The site on serine/threonine-protein kinase SBK1-like isoform X1 from Hyla sarda posed a mixed chemical problem. A binder had to cover a helical surface of aliphatic and aromatic side chains while accommodating the acidic residues and polar loop backbone around it. The binder here was an antibody Fv. All structures and binding outcomes described below came from computation rather than experiment.

Target sequence: MEGITQMGDFQLLKNLGKGTYGQVFMAREKKTGKIVAQKLMKKDRTKLDDYLHELFISIYLSSHEVIIFSYPLFIESVDHYILTQDLAPAGSLHSIIEPRVGIPEVIVKRCALQLTNALEYMHSKGLVHRDLKPDNVLLMDKECHQIKLSDFGMTQVAGKYF

Starting design: VH: QVQLVQSGGGLVKPGGSLRLSCAASGFTLSRYSMSWIRQAPGKGLEWVSDISQNPGDTEYADFVKGRLTISRDNVKNSMYLHMNSLRVEDTAVYYCARRQVAYDVWGQGTLVTVSA VL: EIVMTQSPGTLSLSPGETATLSCRASQMVIKFFVAWYQQRRGQAPRLLIYGFSNRSTDTPDRFRGSGSGTDFILTISRLEPEDFAVYYCQYRFRDNFTFGQGTKLEIK

Modelled complex:
Amino acid sequence: MEGITQMGDFQLLKNLGKGTYGQVFMAREKKTGKIVAQKLMKKDRTKLDDYLHELFISIYLSSHEVIIFSYPLFIESVDHYILTQDLAPAGSLHSIIEPRVGIPEVIVKRCALQLTNALEYMHSKGLVHRDLKPDNVLLMDKECHQIKLSDFGMTQVAGKYF
Amino acid sequence: QVQLVQSGGGLVKPGGSLRLSCAASGFTLSRYSMSWIRQAPGKGLEWVSDISQNPGDTEYADFVKGRLTISRDNVKNSMYLHMNSLRVEDTAVYYCARRQVAYDVWGQGTLVTVSA
Amino acid sequence: EIVMTQSPGTLSLSPGETATLSCRASQMVIKFFVAWYQQRRGQAPRLLIYGFSNRSTDTPDRFRGSGSGTDFILTISRLEPEDFAVYYCQYRFRDNFTFGQGTKLEIK
């Protein structure tokens, strides 16, 4: 019915970051050598429906060029639910903010245009991100020629006033 | 050969108690959320209770009001519905069902009849 | 609470025809958590469609699910005798477990 891939099909390589309920790793698919990002979400802090919500929305939106591609894989271990996505090699927008200096204006403008396009796409699908912040803007390069919007766990259906 | 086999139903007087059992084979029950769903004679499906794969996470329909308790025994690979203070309107076939996205495996159903 | 309302209550058709069954949510829902179940007389329900449009493993391809927002449709083409049963839709997400009241598909 649903595709279930065991954790053993991937090898975790290094930690790319952490949050309250999980960590993100660089990982290699053993069969192909393909490098991906895996978000490991602890089951004791993540309900199944919340994992499925993020998984399905992430896959649904993956066709847009400014949204991180999410693989249609339901993966779990004893202790974690796992979300598998393309790796953004330059980290997040947060990682390039220099204390006291910020970000060059040309880069800000380049990111803002791309973000507007991604958000318009989401809204055309009836979805609102609800957690837009620099940590959730992933970079394919440090000059932001290509960014990828991520982290759809707070995303909701745009509705009346529910 | 994935299946859910139910037992424990029967006839009981109002105010009585029963325990319904649901044994899983071909899969590990604790890796799935499980529900009880009932169907009164000639009526539709009505969700009763759910136990998630996260320990301690249970949900109950409002009409339950603390009279029914769902539980899971991972050693026996089984789920139970403990029914107390039963009423005539609780008369129904009770199904256990497993889910991740949707209810993909159902038990055969157990009839509970509550009658004076 | 989200209520799923099915229509029609009863649909009378002949084998070979196409059935169209409707399920309406009381408010906008996340379509990936909409499912359809079939219950033949004297049997337990079985899953037909999950994620609003995905057929379960044993579901024939004449069963098609569609919809978005509040409106969801199950279409059954080339009705076979075994398809005359009761059909339930469901929205199941977080604390929502409610089934629709069912549509009975009967032989004309």

Binder residues are marked HC (heavy chain) or LC (light chain), and numbering runs sequentially along each chain instead of following an antibody scheme. Each candidate was made from the best design so far and compared with it.

In candidate 1, LC F32V+S56K seemed to diminish predicted affinity sharply. LC F32, in CDR-L1, had rested against target F56 and Y60, whereas LC S56 in CDR-L2 had no lasting contact. The variant could not be placed reliably on the target. Valine probably covered those aromatic rings less well, although the added lysine could also have contributed.

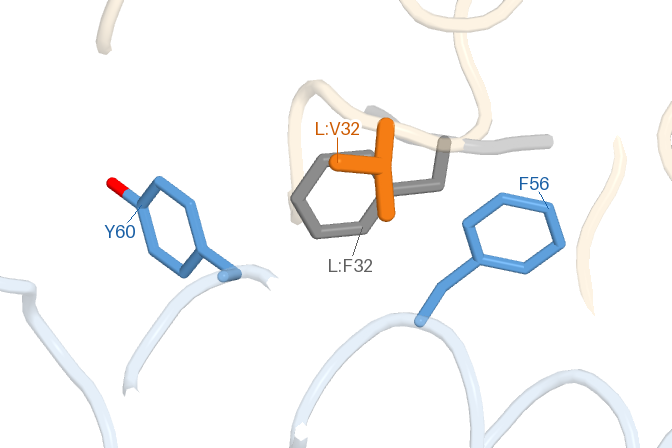
LC F32V is shown beside target F56 and Y60, with the old side chain in gray, the new one in orange and target residues in blue. Throughout, dashed lines are the polar contacts of just the one model drawn; the description keeps to bonds found in a majority of the models.

Benchmarked against the best design so far, candidate 2, HC Q100D + LC Q27L, ranked far lower for predicted binding. HC Q100 in CDR-H3 had lain against target F74, and LC Q27 in CDR-L1 against target F162. No dependable binding mode emerged. A carboxylate is costly to bury beside a phenyl ring, which may explain part of the loss, but the two mutations were not separated.

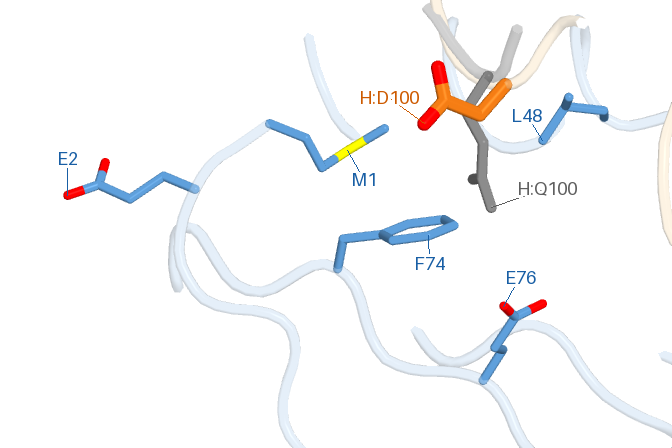
HC Q100D is shown with target L48, F74 and E76.

According to the prediction, LC R92Y+F93Y made candidate 3 worse at holding the target. In CDR-L3, LC R92 had formed a salt bridge with target D49, and LC F93 had touched target D49 and H53. The new contacts were uncertain. One possibility was that two adjacent tyrosines fitted this acidic end of the helix poorly, though neither could be blamed alone.

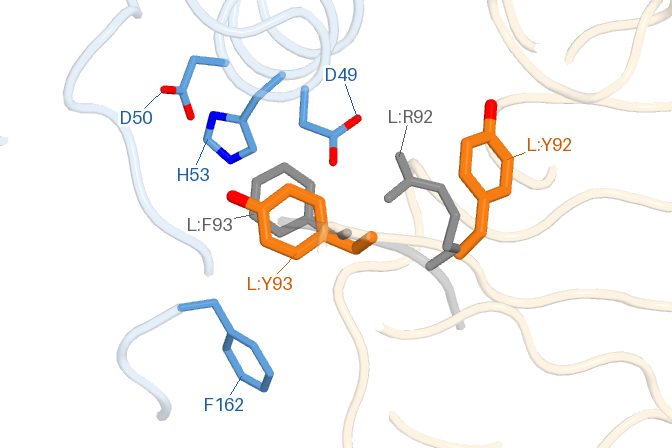
LC R92Y+F93Y is shown near target D49, D50, H53 and F162.

Per the model, HC V101F + LC F33D in candidate 4 probably lowered affinity by a wide margin. Both original residues had met target L52 and F56, and LC F33 also reached target H53. With no trustworthy structure for the variant, the causes could only be inferred: aspartate put a charge against a hydrophobic patch, and phenylalanine may have overfilled the space that valine had occupied.

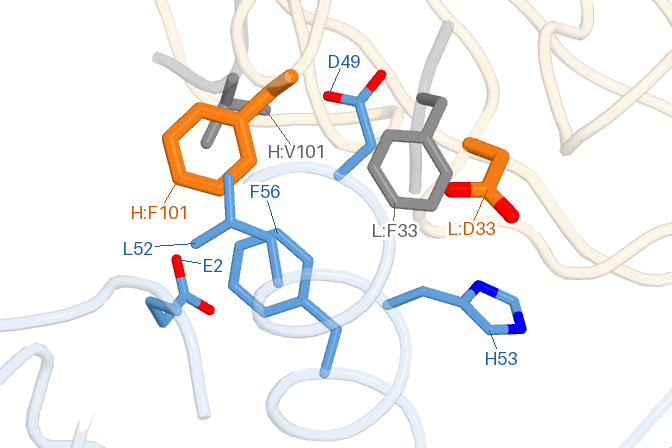
HC V101F + LC F33D is shown with target D49, L52, H53 and F56.

Modeling suggested that, upon HC N54E+V101Y, candidate 5 lost much of its affinity. HC N54 in CDR-H2 had no steady partner, while HC V101 in CDR-H3 had sat against target L52 and F56. The complex was again poorly defined. This second loss with an aromatic residue at HC 101 was consistent with limited room there, although each came with another mutation.

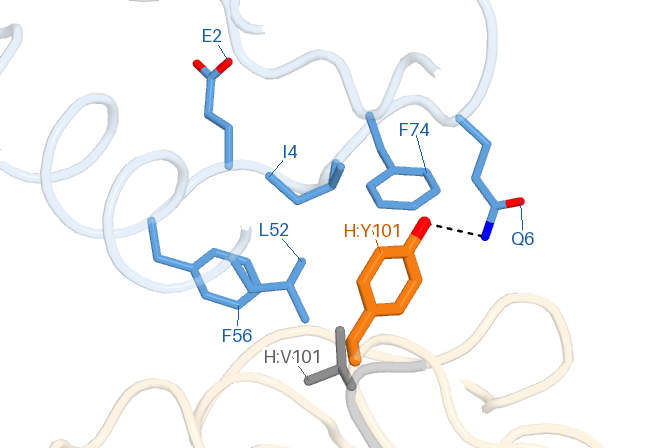
HC V101Y is shown among target I4, Q6, L52, F56 and F74.

Following HC R31I + LC F32V+F93M, candidate 6 showed severely impaired binding in the model. Isoleucine could not keep the salt bridge from HC R31 in CDR-H1 to target E76, and the LC mutations removed the rings that had met target F56, Y60, D49 and H53. No clear arrangement replaced these contacts. The recurrence of LC F32V strengthened the suspicion that valine was too small there.

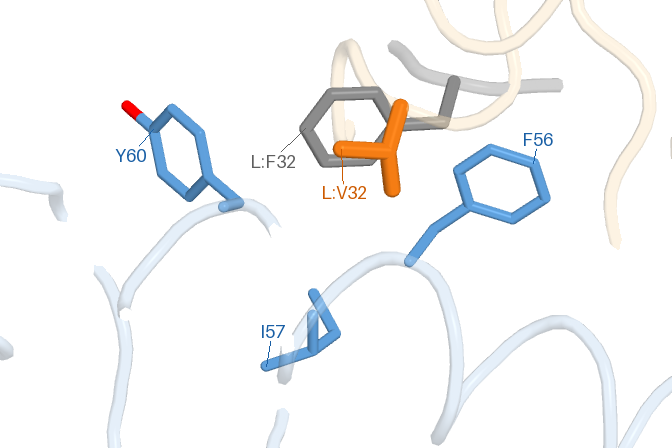
LC F32V is shown facing target F56, I57 and Y60.

In candidate 7, HC Q53Y+N54W + LC F32H appeared to weaken computed affinity greatly. HC Q53 had leaned on target Y81 and hydrogen-bonded to it, and the variant's contacts could not be established. Two large rings may have crowded CDR-H2, while histidine offered target F56 and Y60 a smaller, more polar surface than phenylalanine.

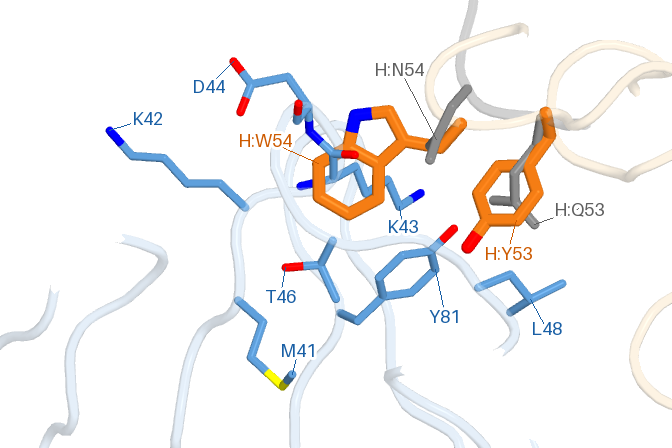
HC Q53Y+N54W is overlaid on the earlier design's pose, near target K43, L48 and Y81.

Set against the best design so far, candidate 8, LC F33Y+R92V+F93M, ranked about equally for predicted binding. The binder shifted: LC Y33 kept target F56 but not L52 or H53, and LC V92 and M93 made no persistent contact. HC V101 moved from target L52 and F56 to F74, and LC R94 lost its backbone hydrogen bond to target D49. New contacts from HC R99 to target L48 and from LC F32 to target I59 may have compensated. The LC R92 salt bridge thus seemed dispensable in this arrangement, but the starting design was retained.

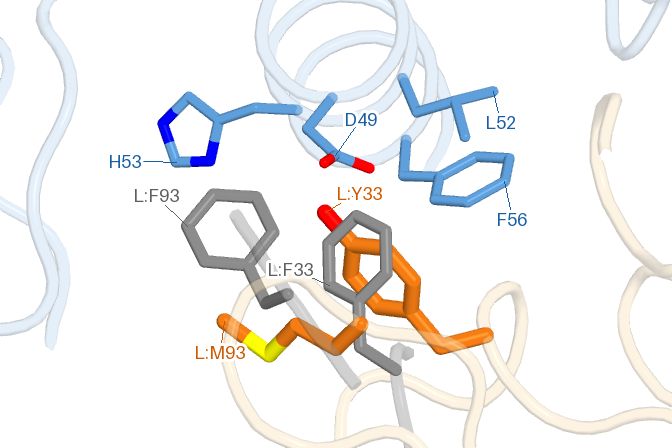
LC F33Y+F93M is shown alongside target D49, L52, H53 and F56.

According to the prediction, LC I30N+N96Q made candidate 9 better at holding the target. LC I30 in CDR-L1 had only grazed target H53 and V157, whereas asparagine hydrogen-bonded to target H53 and lay against Y161. Nearby, LC M28 gained contact with target Y161 and LC K31 with target Y60, although the salt bridge from HC R99 to target D49 and the contact of LC F33 with target F56 disappeared. LC 96 had no steady partner before or after, so pairing an amide with the histidine was the likelier source of the gain. Both mutations were carried forward.

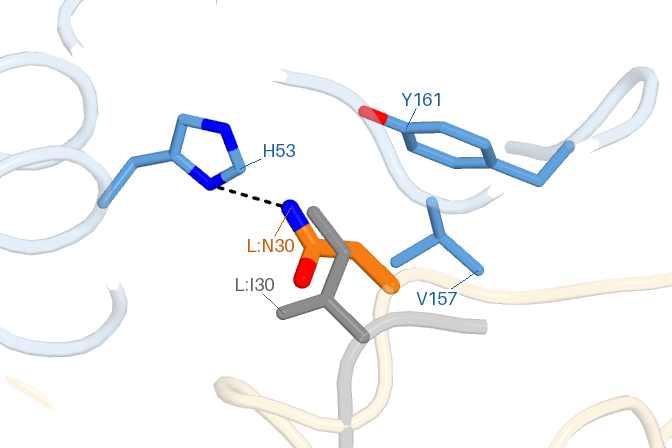
LC I30N is shown with target H53, V157 and Y161.

Per the model, LC F32M+Y91L in candidate 10 probably reduced affinity substantially. LC F32 had spanned target F56, I57 and Y60, and LC Y91 in CDR-L3 had met target F162. The variant had no reliable placement. Both replacements were hydrophobic, suggesting that ring shape mattered at one or both positions.

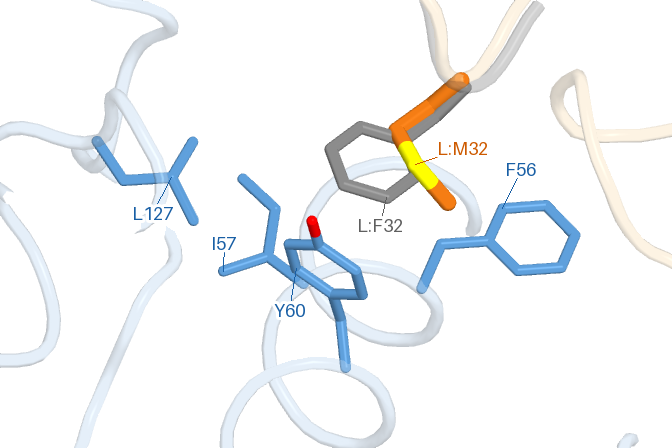
LC F32M is superimposed on the earlier design's pose beside target F56, I57, Y60 and L127.

Modeling indicated that, upon LC F33P+Y91R, candidate 11 lost a great deal of affinity. The mutations removed the ring lying across target D49, L52 and H53 and the one beside target F162, leaving the binding mode unresolved. Proline may have distorted CDR-L1, and arginine would have brought a charge to a nonpolar contact.

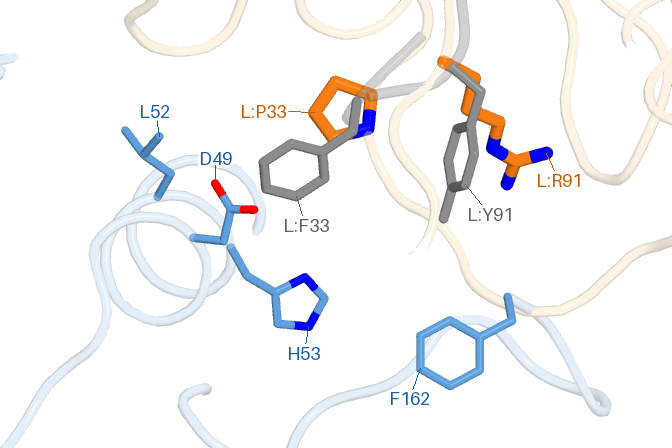
LC F33P+Y91R is laid onto the earlier design's pose with target D49, L52, H53 and F162.

Following HC V101A + LC F33W+Y50I, candidate 12 showed much poorer predicted binding. Yet all three positions kept their partners: HC A101 and the framework residue LC I50 touched target F56, and LC W33 covered target D49, L52 and H53. Elsewhere, LC F93 and R94 lost their links to target D49 and D50, while new contacts formed with target E76, Y161 and F162. These exchanges did not readily explain so large a drop.

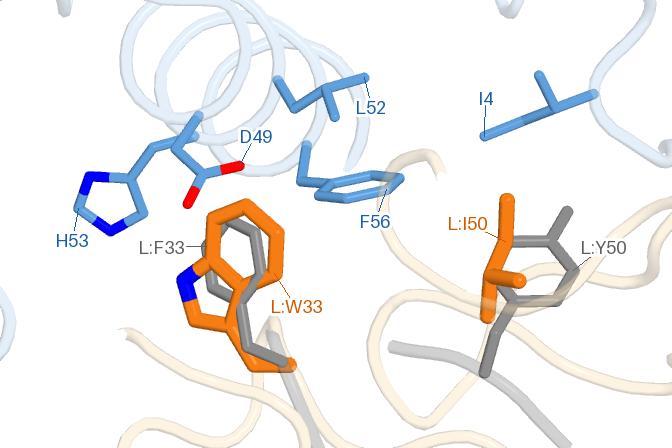
LC F33W+Y50I is shown with target I4, D49, L52, H53 and F56.

In candidate 13, HC D57T + LC Y91L seemed to diminish modeled affinity markedly. HC D57 in CDR-H2 had merely brushed target K47, whereas LC Y91 had been seated against target F162. The new interface could not be defined. A second large loss involving LC Y91L pointed to the value of that aromatic pairing, without ruling out a role for the lost HC charge.

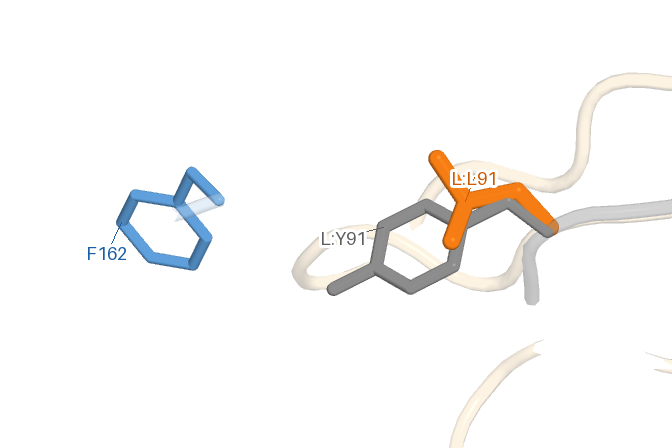
LC Y91L is overlaid on the earlier design's pose next to target F162.

Compared with the best design so far, candidate 14, LC N54F+F93Y+D95S, ranked higher for predicted binding. LC N54 in CDR-L2 had lacked a stable contact, but phenylalanine reached target M1, F56 and I59. LC Y93 kept target D49 and gave up F162, while LC 95 remained unengaged. Hydrogen bonds appeared from HC Q100 to target Q6 and from LC Y50 to the backbone of target I4, as LC K31 left target Y60 and LC R94 lost its salt bridge to target D50. Added hydrophobic burial by LC F54 was the most plausible cause, though it was not tested alone. All three mutations were carried forward.

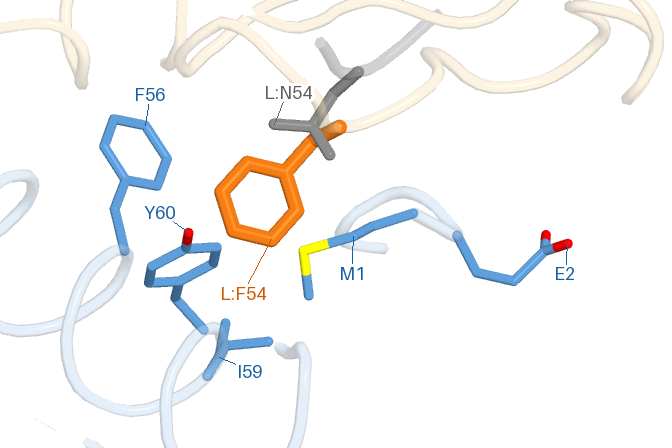
LC N54F is shown with target M1, E2, F56, I59 and Y60.

According to the prediction, HC R98S + LC Y50M made candidate 15 worse at holding the target. HC R98 in CDR-H3 had made only glancing contact with target Q6, and serine had no steady partner. LC M50 touched target F56 and Y60 in a different binding orientation, without the tyrosine's packing and backbone hydrogen bond at target I4. Methionine has no hydroxyl to supply that bond, which may have contributed to the loss.

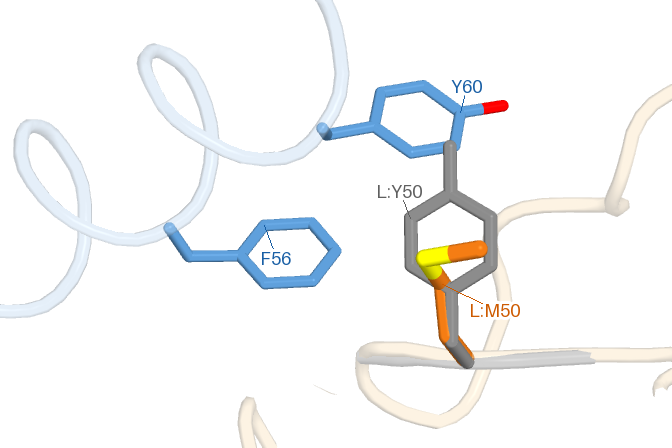
LC Y50M is shown beside target F56 and Y60, with the previous binder laid onto the new pose.

The best design overall was candidate 14, which carried LC I30N+N54F+F93Y+D95S+N96Q. It ranked far above the starting design for predicted binding, and its interface was modeled with confidence.

Final design: VH: QVQLVQSGGGLVKPGGSLRLSCAASGFTLSRYSMSWIRQAPGKGLEWVSDISQNPGDTEYADFVKGRLTISRDNVKNSMYLHMNSLRVEDTAVYYCARRQVAYDVWGQGTLVTVSA VL: EIVMTQSPGTLSLSPGETATLSCRASQMVNKFFVAWYQQRRGQAPRLLIYGFSFRSTDTPDRFRGSGSGTDFILTISRLEPEDFAVYYCQYRYRSQFTFGQGTKLEIK

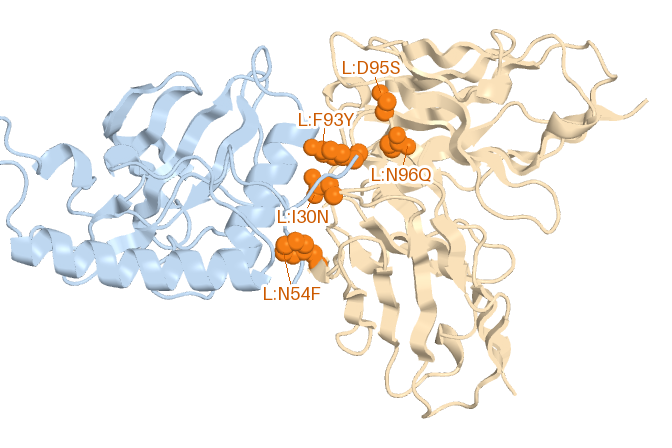
The whole final complex is shown with the target in pale blue, the binder in pale orange and the side chains that differ from the start as orange spheres.

For this target, the predictions favored aromatic coverage of the helix, supplied mainly by the light chain: LC F32 on target F56, I57 and Y60, LC F33 on target D49, L52 and H53, and LC F54 on target M1, F56 and I59. A compact hydrophobic residue, HC V101, completed the cover of target F56. Around this core they favored side chains that both packed and hydrogen-bonded, namely LC N30 at target H53 and Y161, LC Y50 at target I4, LC Y91 at target F162, and HC Q100 at target Q6 and F74. Salt bridges to target D49 and D50 appeared more negotiable.

The predictions disfavored designs with aliphatic or more polar replacements at LC 32, aspartate or proline at LC 33, loss of tyrosine at LC 50 or 91, an acid at HC 100, or an aromatic ring at HC 101. Because every candidate combined mutations, each of these single-position preferences remained an inference.